Researcher: The target is an oxidoreductase from Baoshanvirus: MEELKSLKEVEVEKDSQDNLILFISQNNCGKCTVLEFGIPSYMDALELDIPVAHINIDDLEEGRELAEDYYELTSTPTLIAYKKGEQVGRQNSVEGIQQLDALVKDLGISLS

The starting design is a 69-residue minibinder: DMEVIEELMNKLIEYAEKVENNELTDEELRELISFVREKAPELDPYRAEVFWILLLDVVREFRRKKRQQ

Predicted starting complex, target first:
């Protein structure tokens, strides 16, 4: 999981990857902490090599308010799937692995 | 739904036992993953998460056993 510090870095990553999952978190978010471990666990167990970028909106160079506006955030954790830089799926208020797997389906990736 | 829950639990128990006995094949593991992936969306979020956690535990144990061979 790649830790990014700016929205500009996220946009670069979106343009350089065929598939990308963006994980958006904030401070004092218990579900975000659970998902920080859950994403690598899911990817490792299922032998998936999908790039995941992680941003914490309280640590972004552009500031929290710009991130909230840019992504139209209503909740955290939020997961967004991009295929060739285009959003193909989004999960707000993520509770666990089921919603992560739904995004993997949105990317059209088969488990093997 | 109780039928889906029972079906998932029975499958996971059966396959976990096969893993323990070194009897599960790669194809059967893929079938289990596909089965959970297909059925979990039919459940409430809490039960879906439980079955995902159980699946991942089975998968990890399978891989651990394969490395010991």
């Amino acid at each position: 999981m790649e830790e990014l510090k700016s929205l500009k870095e996220v946009e670069v990553e979106k343009d350089s990857q065929d598939n990308l999952i963006l994980f958006i978190s904030q401070n004092n978010c218990g579900k975000c902490t659970v998902l920080e471990f859950g994403i690598p666990s899911y990817m490792d167990a299922l032998e998936l090599d999908i790039p995941v970028a992680h941003i914490n909106i309280d640590d972004l160079e552009e500031g929290r308010e710009l991130a909230e506006d840019y992504y139209e955030l209503t909740s955290t954790p939020t997961l967004i799937a991009y295929k060739k830089g285009e959003q193909v799926g989004r999960q707000n208020s993520v509770e666990g692995i089921q919603q992560l797997d739904a995004l993997v389906k949105d990317l059209g990736i088969s488990l093997s | 739904d109780m039928e889906v829950i029972e079906e998932l639990m029975n499958k996971l128990i059966e396959y976990a036992e096969k893993v323990e006995n070194n009897e599960l094949t790669d194809e059967e593991l893929r079938e289990l993953i596909s089965f959970v992936r297909e059925k979990a969306p039919e459940l409430d979020p809490y039960r879906a998460e439980v079955f995902w956690i159980l699946l991942l535990d089975v998968v990890r144990e399978f891989r651990r056993k394969k490395r010991q061979q």

How does it sit?

Modeller: The binder uses its second and third helices. On helix 3, its Trp52 lies against target Tyr42, Leu46, Ile97, Gln98 and Asp101, while its Arg63 forms a salt bridge with target Glu47. On helix 2, its Arg37 pairs with target Asp101. These structures and all the binding changes are computed, not measured. Each variant builds on the best design so far, the template.

Researcher: What do R37N and P41L do?

Modeller: Binder Arg37 contacts target Asp101, Lys105 and Leu111, and binder Pro41 rests on target Gln98. The variant comes out far behind in the prediction, with no reliable placement. Losing the salt bridge may matter, though the mutations aren't separated.

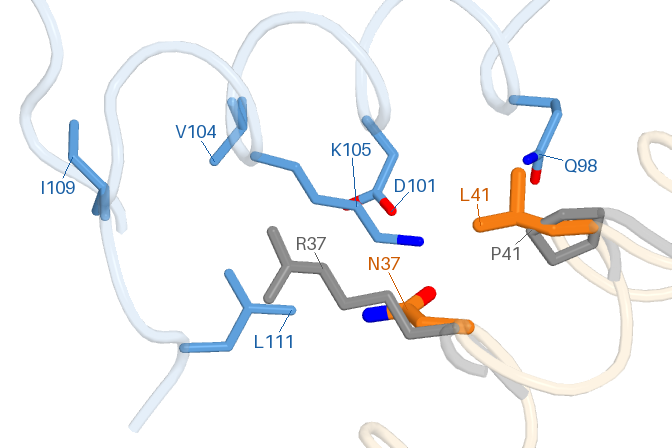
R37N and P41L overlaid on the template's pose, old side chains gray and new orange, with target residues including Gln98, Asp101 and Lys105 blue. Here and below, any dashes link polar atoms that lie close in one sampled model; the text counts only contacts that most of the models share.

Researcher: And R37Q with R63H?

Modeller: These replace the arginines paired with target Asp101 and Glu47. Computed binding drops sharply, and the binder's position becomes uncertain. Neither replacement offers a dependable positive charge, a plausible cause.

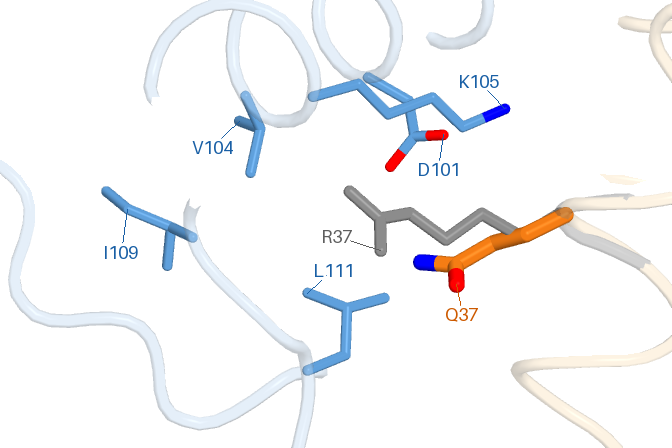
R37Q overlaid on the template's pose, near target Asp101, Lys105 and Leu111.

Researcher: What about P45G and L56I, in helix 3?

Modeller: Binder Pro45 has no lasting contact, while Leu56 touches target Tyr42, Ala45 and Leu46. This variant is predicted to bind more tightly and becomes the template. Gly45 makes no steady contact either, and Ile56 keeps only target Ala45, so the contacts don't explain the gain.

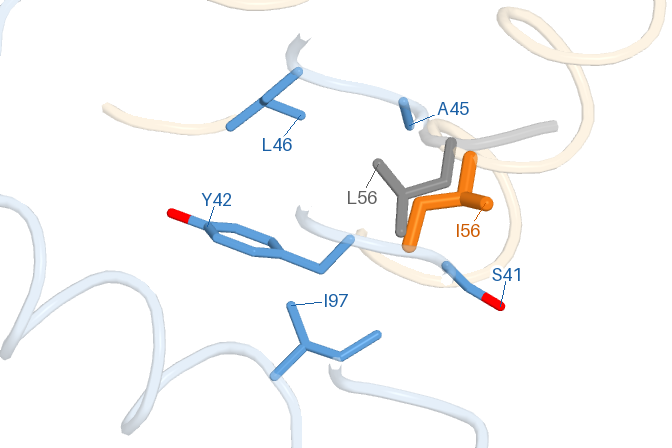
L56I beside target Tyr42, Ala45 and Leu46.

Researcher: How do R60N and R63V fare?

Modeller: Binder Arg60 hydrogen-bonds to target Ser41, and Arg63 reaches target Glu47 and the backbone of Asp44 and Ala45. The pair is expected to hurt badly. No trustworthy arrangement emerges, perhaps because shorter side chains cannot span those gaps.

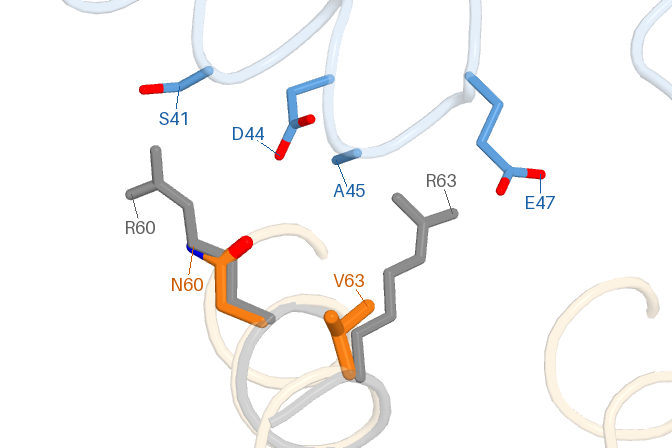
R60N and R63V overlaid on the template's pose, near target Ser41, Asp44, Ala45 and Glu47.

Researcher: What happens with P41E and E49N?

Modeller: Binder Pro41 touches target Gln98, while Glu49 lies against target Gly96 and Ile97 and hydrogen-bonds to the backbone there. Computed binding is about unchanged, so the template stays. Asn49 preserves those bonds, suggesting they need no charge. Glu41 gains a salt bridge to target Lys105, possibly offset as binder Arg37 loses its bond to that lysine's backbone and sits near its positive charge.

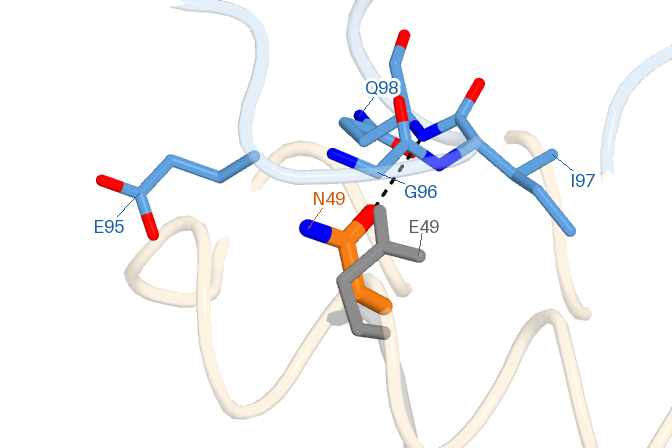
E49N beside target Gly96, Ile97 and Gln98.

Researcher: And R30H with A48W?

Modeller: Binder Arg30 grazes target Ser112, and Ala48 sits against target Gln98. The variant is predicted to bind much more weakly. His30 skims target Glu47, Trp48 covers target Gly96 and Gln98, and binder Glu49 loses its bond to the Gln98 backbone. The bulky ring may disturb the fit against this loop.

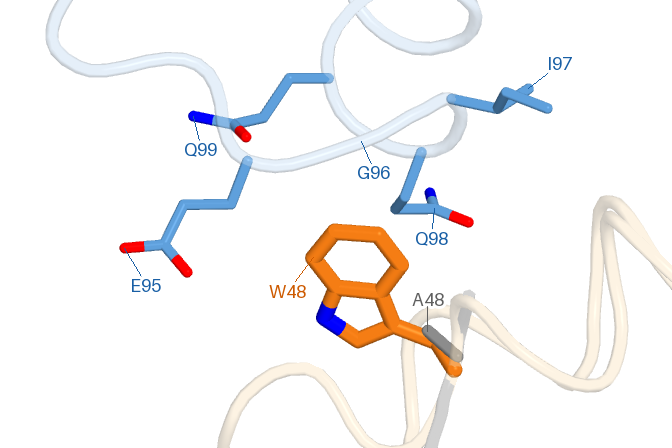
A48W near target Gly96, Gln98 and Gln99.

Researcher: What of A40L and E49L?

Modeller: Binder Ala40 only brushes target Gln98, whereas Glu49 bonds to the backbone of target Ile97 and Gln98. Together the mutations are predicted to destabilize the complex greatly, leaving its geometry unsettled. A leucine side chain cannot make those hydrogen bonds, which may contribute.

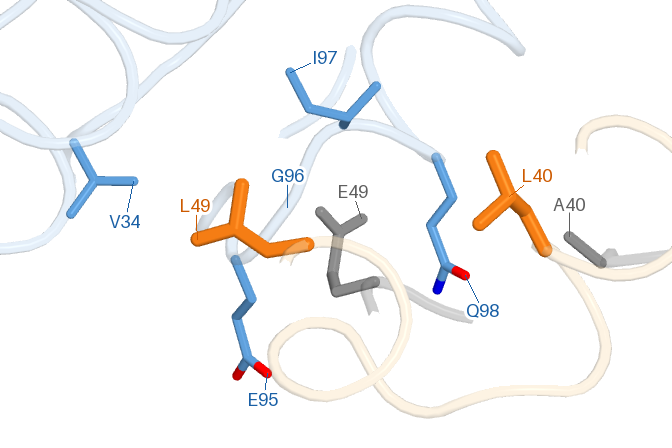
E49L and A40L near target Val34, Gly96, Ile97 and Gln98.

Researcher: How about Y46D and R60T?

Modeller: Binder Tyr46 has no consistent partner, and Arg60 bonds to target Ser41. This one comes out ahead in the prediction, and both mutations carry forward. The contacts give no clear reason: Asp46 sits near the like-charged target Glu95, Thr60 hardly reaches target Ala45, and some contacts elsewhere disappear. The Ser41 bond appears dispensable.

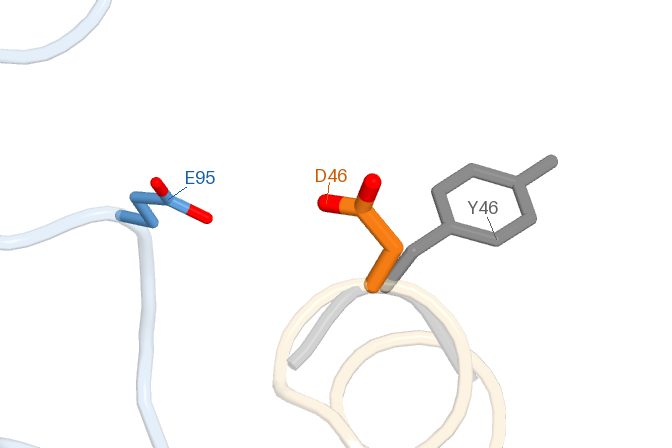
Y46D beside target Glu95.

Researcher: What do I56N and R63Y do?

Modeller: Binder Ile56 now nestles among target Ser41, Tyr42, Ala45 and Ile97, and Arg63 still pairs with target Glu47. Computed binding falls steeply, without a dependable pose. A polar amide in that largely nonpolar patch could be costly, as could losing the arginine.

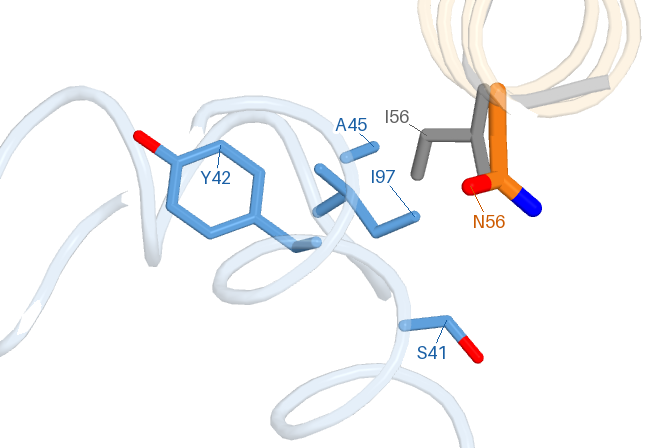
I56N overlaid on the template's pose, among target Ser41, Tyr42, Ala45 and Ile97.

Researcher: And I33L with I56M?

Modeller: Binder Ile33, on helix 2, touches target Leu46, and Ile56 occupies the patch just described. The variant lands far behind in the prediction. Leu33 keeps its contact, while Met56 retains target Tyr42 and Ala45 but loses Ser41 and Ile97. Shape may therefore matter as well as hydrophobicity.

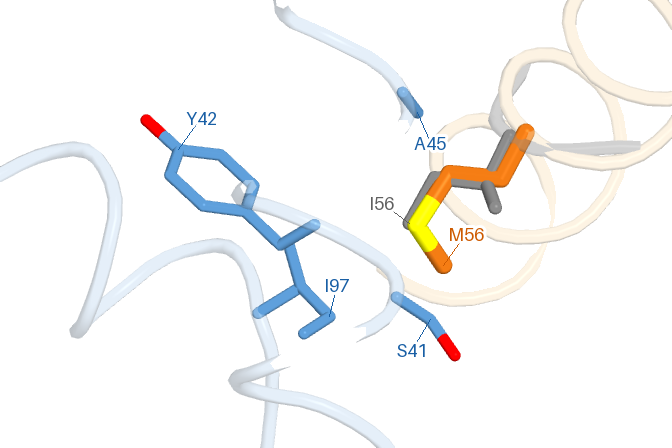
I56M among target Ser41, Tyr42, Ala45 and Ile97.

Researcher: What about L43R and R63W?

Modeller: Leu43, in a binder loop, lightly touches target Gln98, and Arg63 holds target Glu47 and the Ala45 backbone. Much weaker binding is predicted, with no clear docking position. Tryptophan cannot replace the salt bridge, though Arg43 may share the blame.

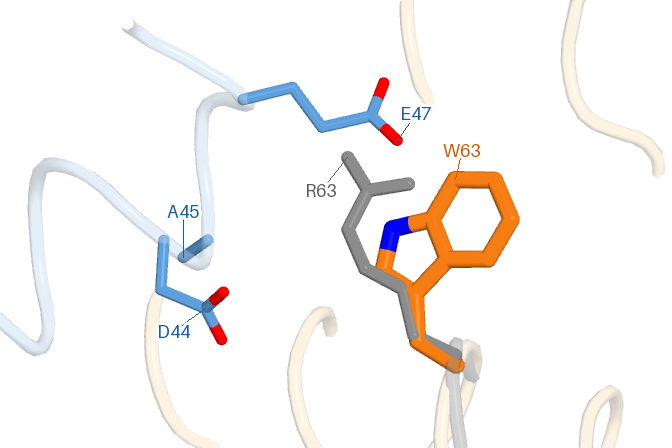
R63W overlaid on the template's pose, near target Asp44, Ala45 and Glu47.

Researcher: How do R37F and E49D fare?

Modeller: Binder Arg37 pairs with target Asp101, and Glu49 bonds to the backbone of target Ile97. The mutations are expected to hurt severely, and the new contacts are uncertain. Phenylalanine's lack of charge and aspartate's shorter reach are both possible causes.

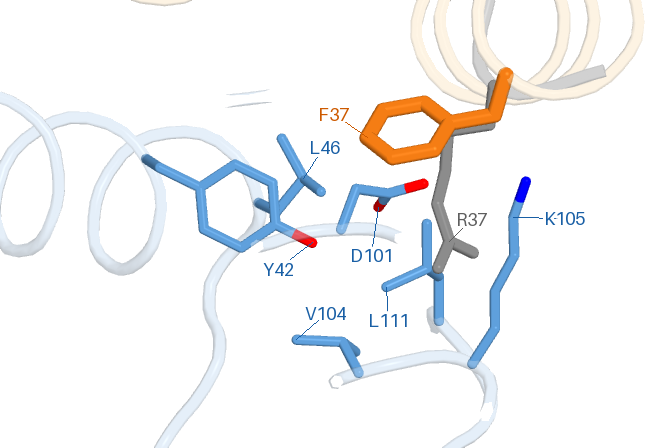
R37F overlaid on the template's pose, near target Asp101, Lys105 and Leu111.

Researcher: And E49W with R63D?

Modeller: Binder Glu49 meets target Gly96 and Ile97, while Arg63 meets target Ala45 and Glu47. The prediction is a strongly destabilized complex with no settled arrangement. Aspartate might repel Glu47, and tryptophan might crowd the target's loop.

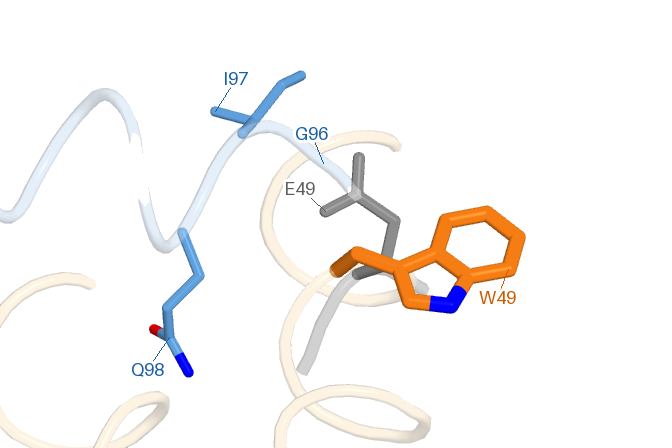
E49W overlaid on the template's pose, near target Gly96, Ile97 and Gln98.

Researcher: What happens when R37Q accompanies E49D?

Modeller: The old residues again hold target Asp101 and the Ile97 backbone. Computed binding goes far down. Gln37 hydrogen-bonds to Asp101 but loses the salt bridge and target Leu111. Asp49 keeps the backbone bond but no longer packs against Ile97. Hydrogen bonds alone seem insufficient here.

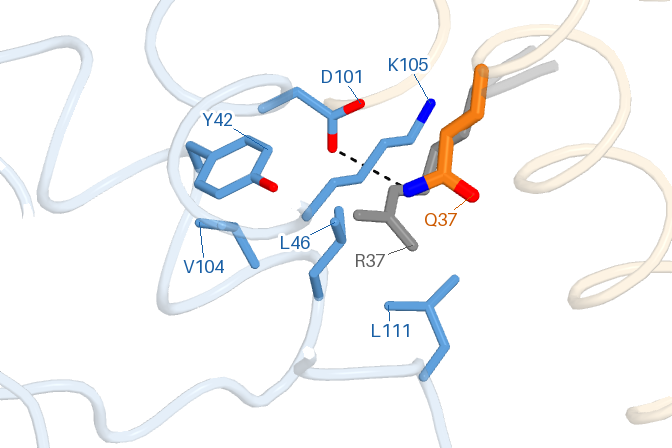
R37Q near target Asp101, Lys105 and Leu111.

Researcher: What about E49H and V59I?

Modeller: Binder Glu49 lies on target Gly96 and Ile97, and Val59 on target Ala45. Computed binding goes up, making this the template. His49 keeps those contacts and the backbone bond while adding target Val34, and Ile59 stays on Ala45. Binder Gly45 gains a backbone hydrogen bond with target Glu95, and binder Asp46 a salt bridge with target Lys31. Histidine's compact polar ring may suit the site, though Ile59 could also contribute.

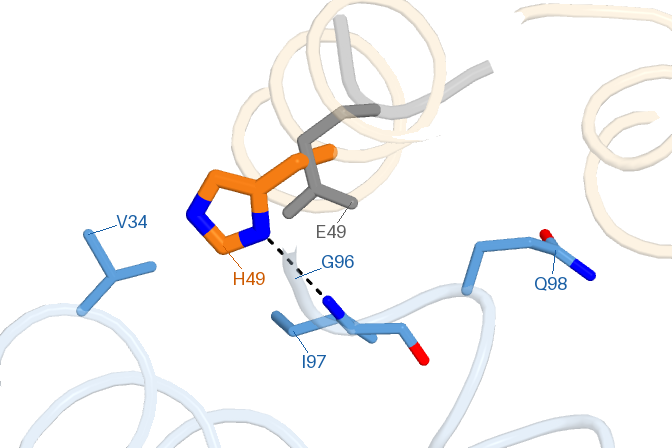
E49H beside target Val34, Gly96 and Ile97.

Researcher: And I59D with R63E?

Modeller: Both old residues touch target Ala45, and binder Arg63 bonds to the backbone of target Asp44 and Ala45. The variant is predicted to bind far more weakly and cannot be placed reliably. The new acids probably suit neither nonpolar Ala45 nor its acidic neighbours.

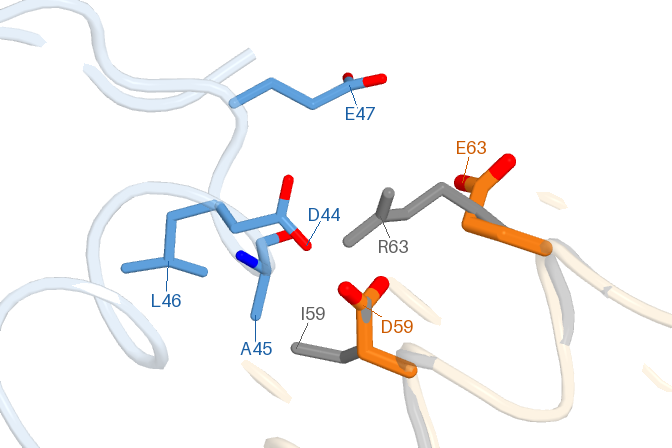
R63E and I59D overlaid on the template's pose, near target Asp44, Ala45 and Glu47.

Researcher: What do R30Q and D46S do?

Modeller: Binder Arg30 grazes target Ser112, and Asp46 pairs with target Lys31, close to Glu95. The prediction is roughly level, so the template stays. Gln30 has no stable contact, and Ser46 hydrogen-bonds to both Lys31 and Glu95. Relief from repulsion may balance the lost salt bridge.

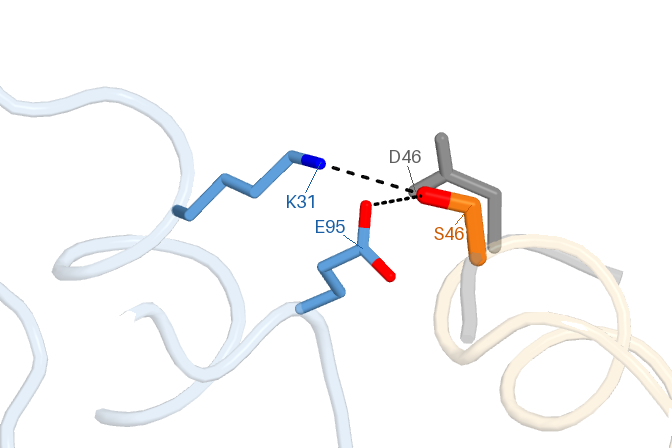
D46S beside target Lys31 and Glu95.

Researcher: Which design is best overall?

Modeller: The one carrying P45G, Y46D, E49H, L56I, V59I and R60T comes out far ahead of the start in the prediction, with a confidently modelled interface: DMEVIEELMNKLIEYAEKVENNELTDEELRELISFVREKAPELDGDRAHVFWILLIDVITEFRRKKRQQ

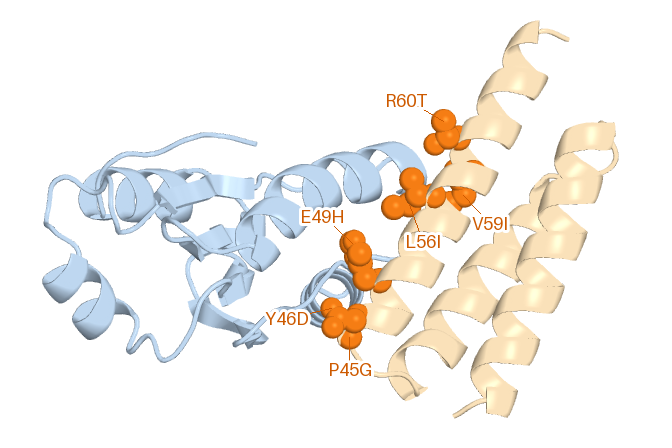
The final complex, target pale blue and binder pale orange, with side chains that differ from the start as orange spheres.

Researcher: What does this target want from a binder?

Modeller: The predictions favor a nonpolar centre, with binder Ile33, Trp52, Ile56 and Ile59 covering target Tyr42, Ala45, Leu46 and Ile97. Trp52 is never varied, so its importance is inferred from contacts.

They also favor arginines at binder positions 37 and 63. The first pairs with target Asp101. The second bonds to the backbone of target Asp44 and Ala45, without the Glu47 salt bridge in the final design. Every variant replacing either falls far behind, though always with a second mutation present. Binder position 49 seems to need a polar side chain that bonds to the target's Ile97 backbone, such as histidine, glutamate or asparagine, while position 46 accepts aspartate or serine.

With the same caution about paired mutations, the predictions argue against bulk at binder position 48, leucine, tryptophan or aspartate at 49, asparagine or methionine at 56, and acids at 59 and 63.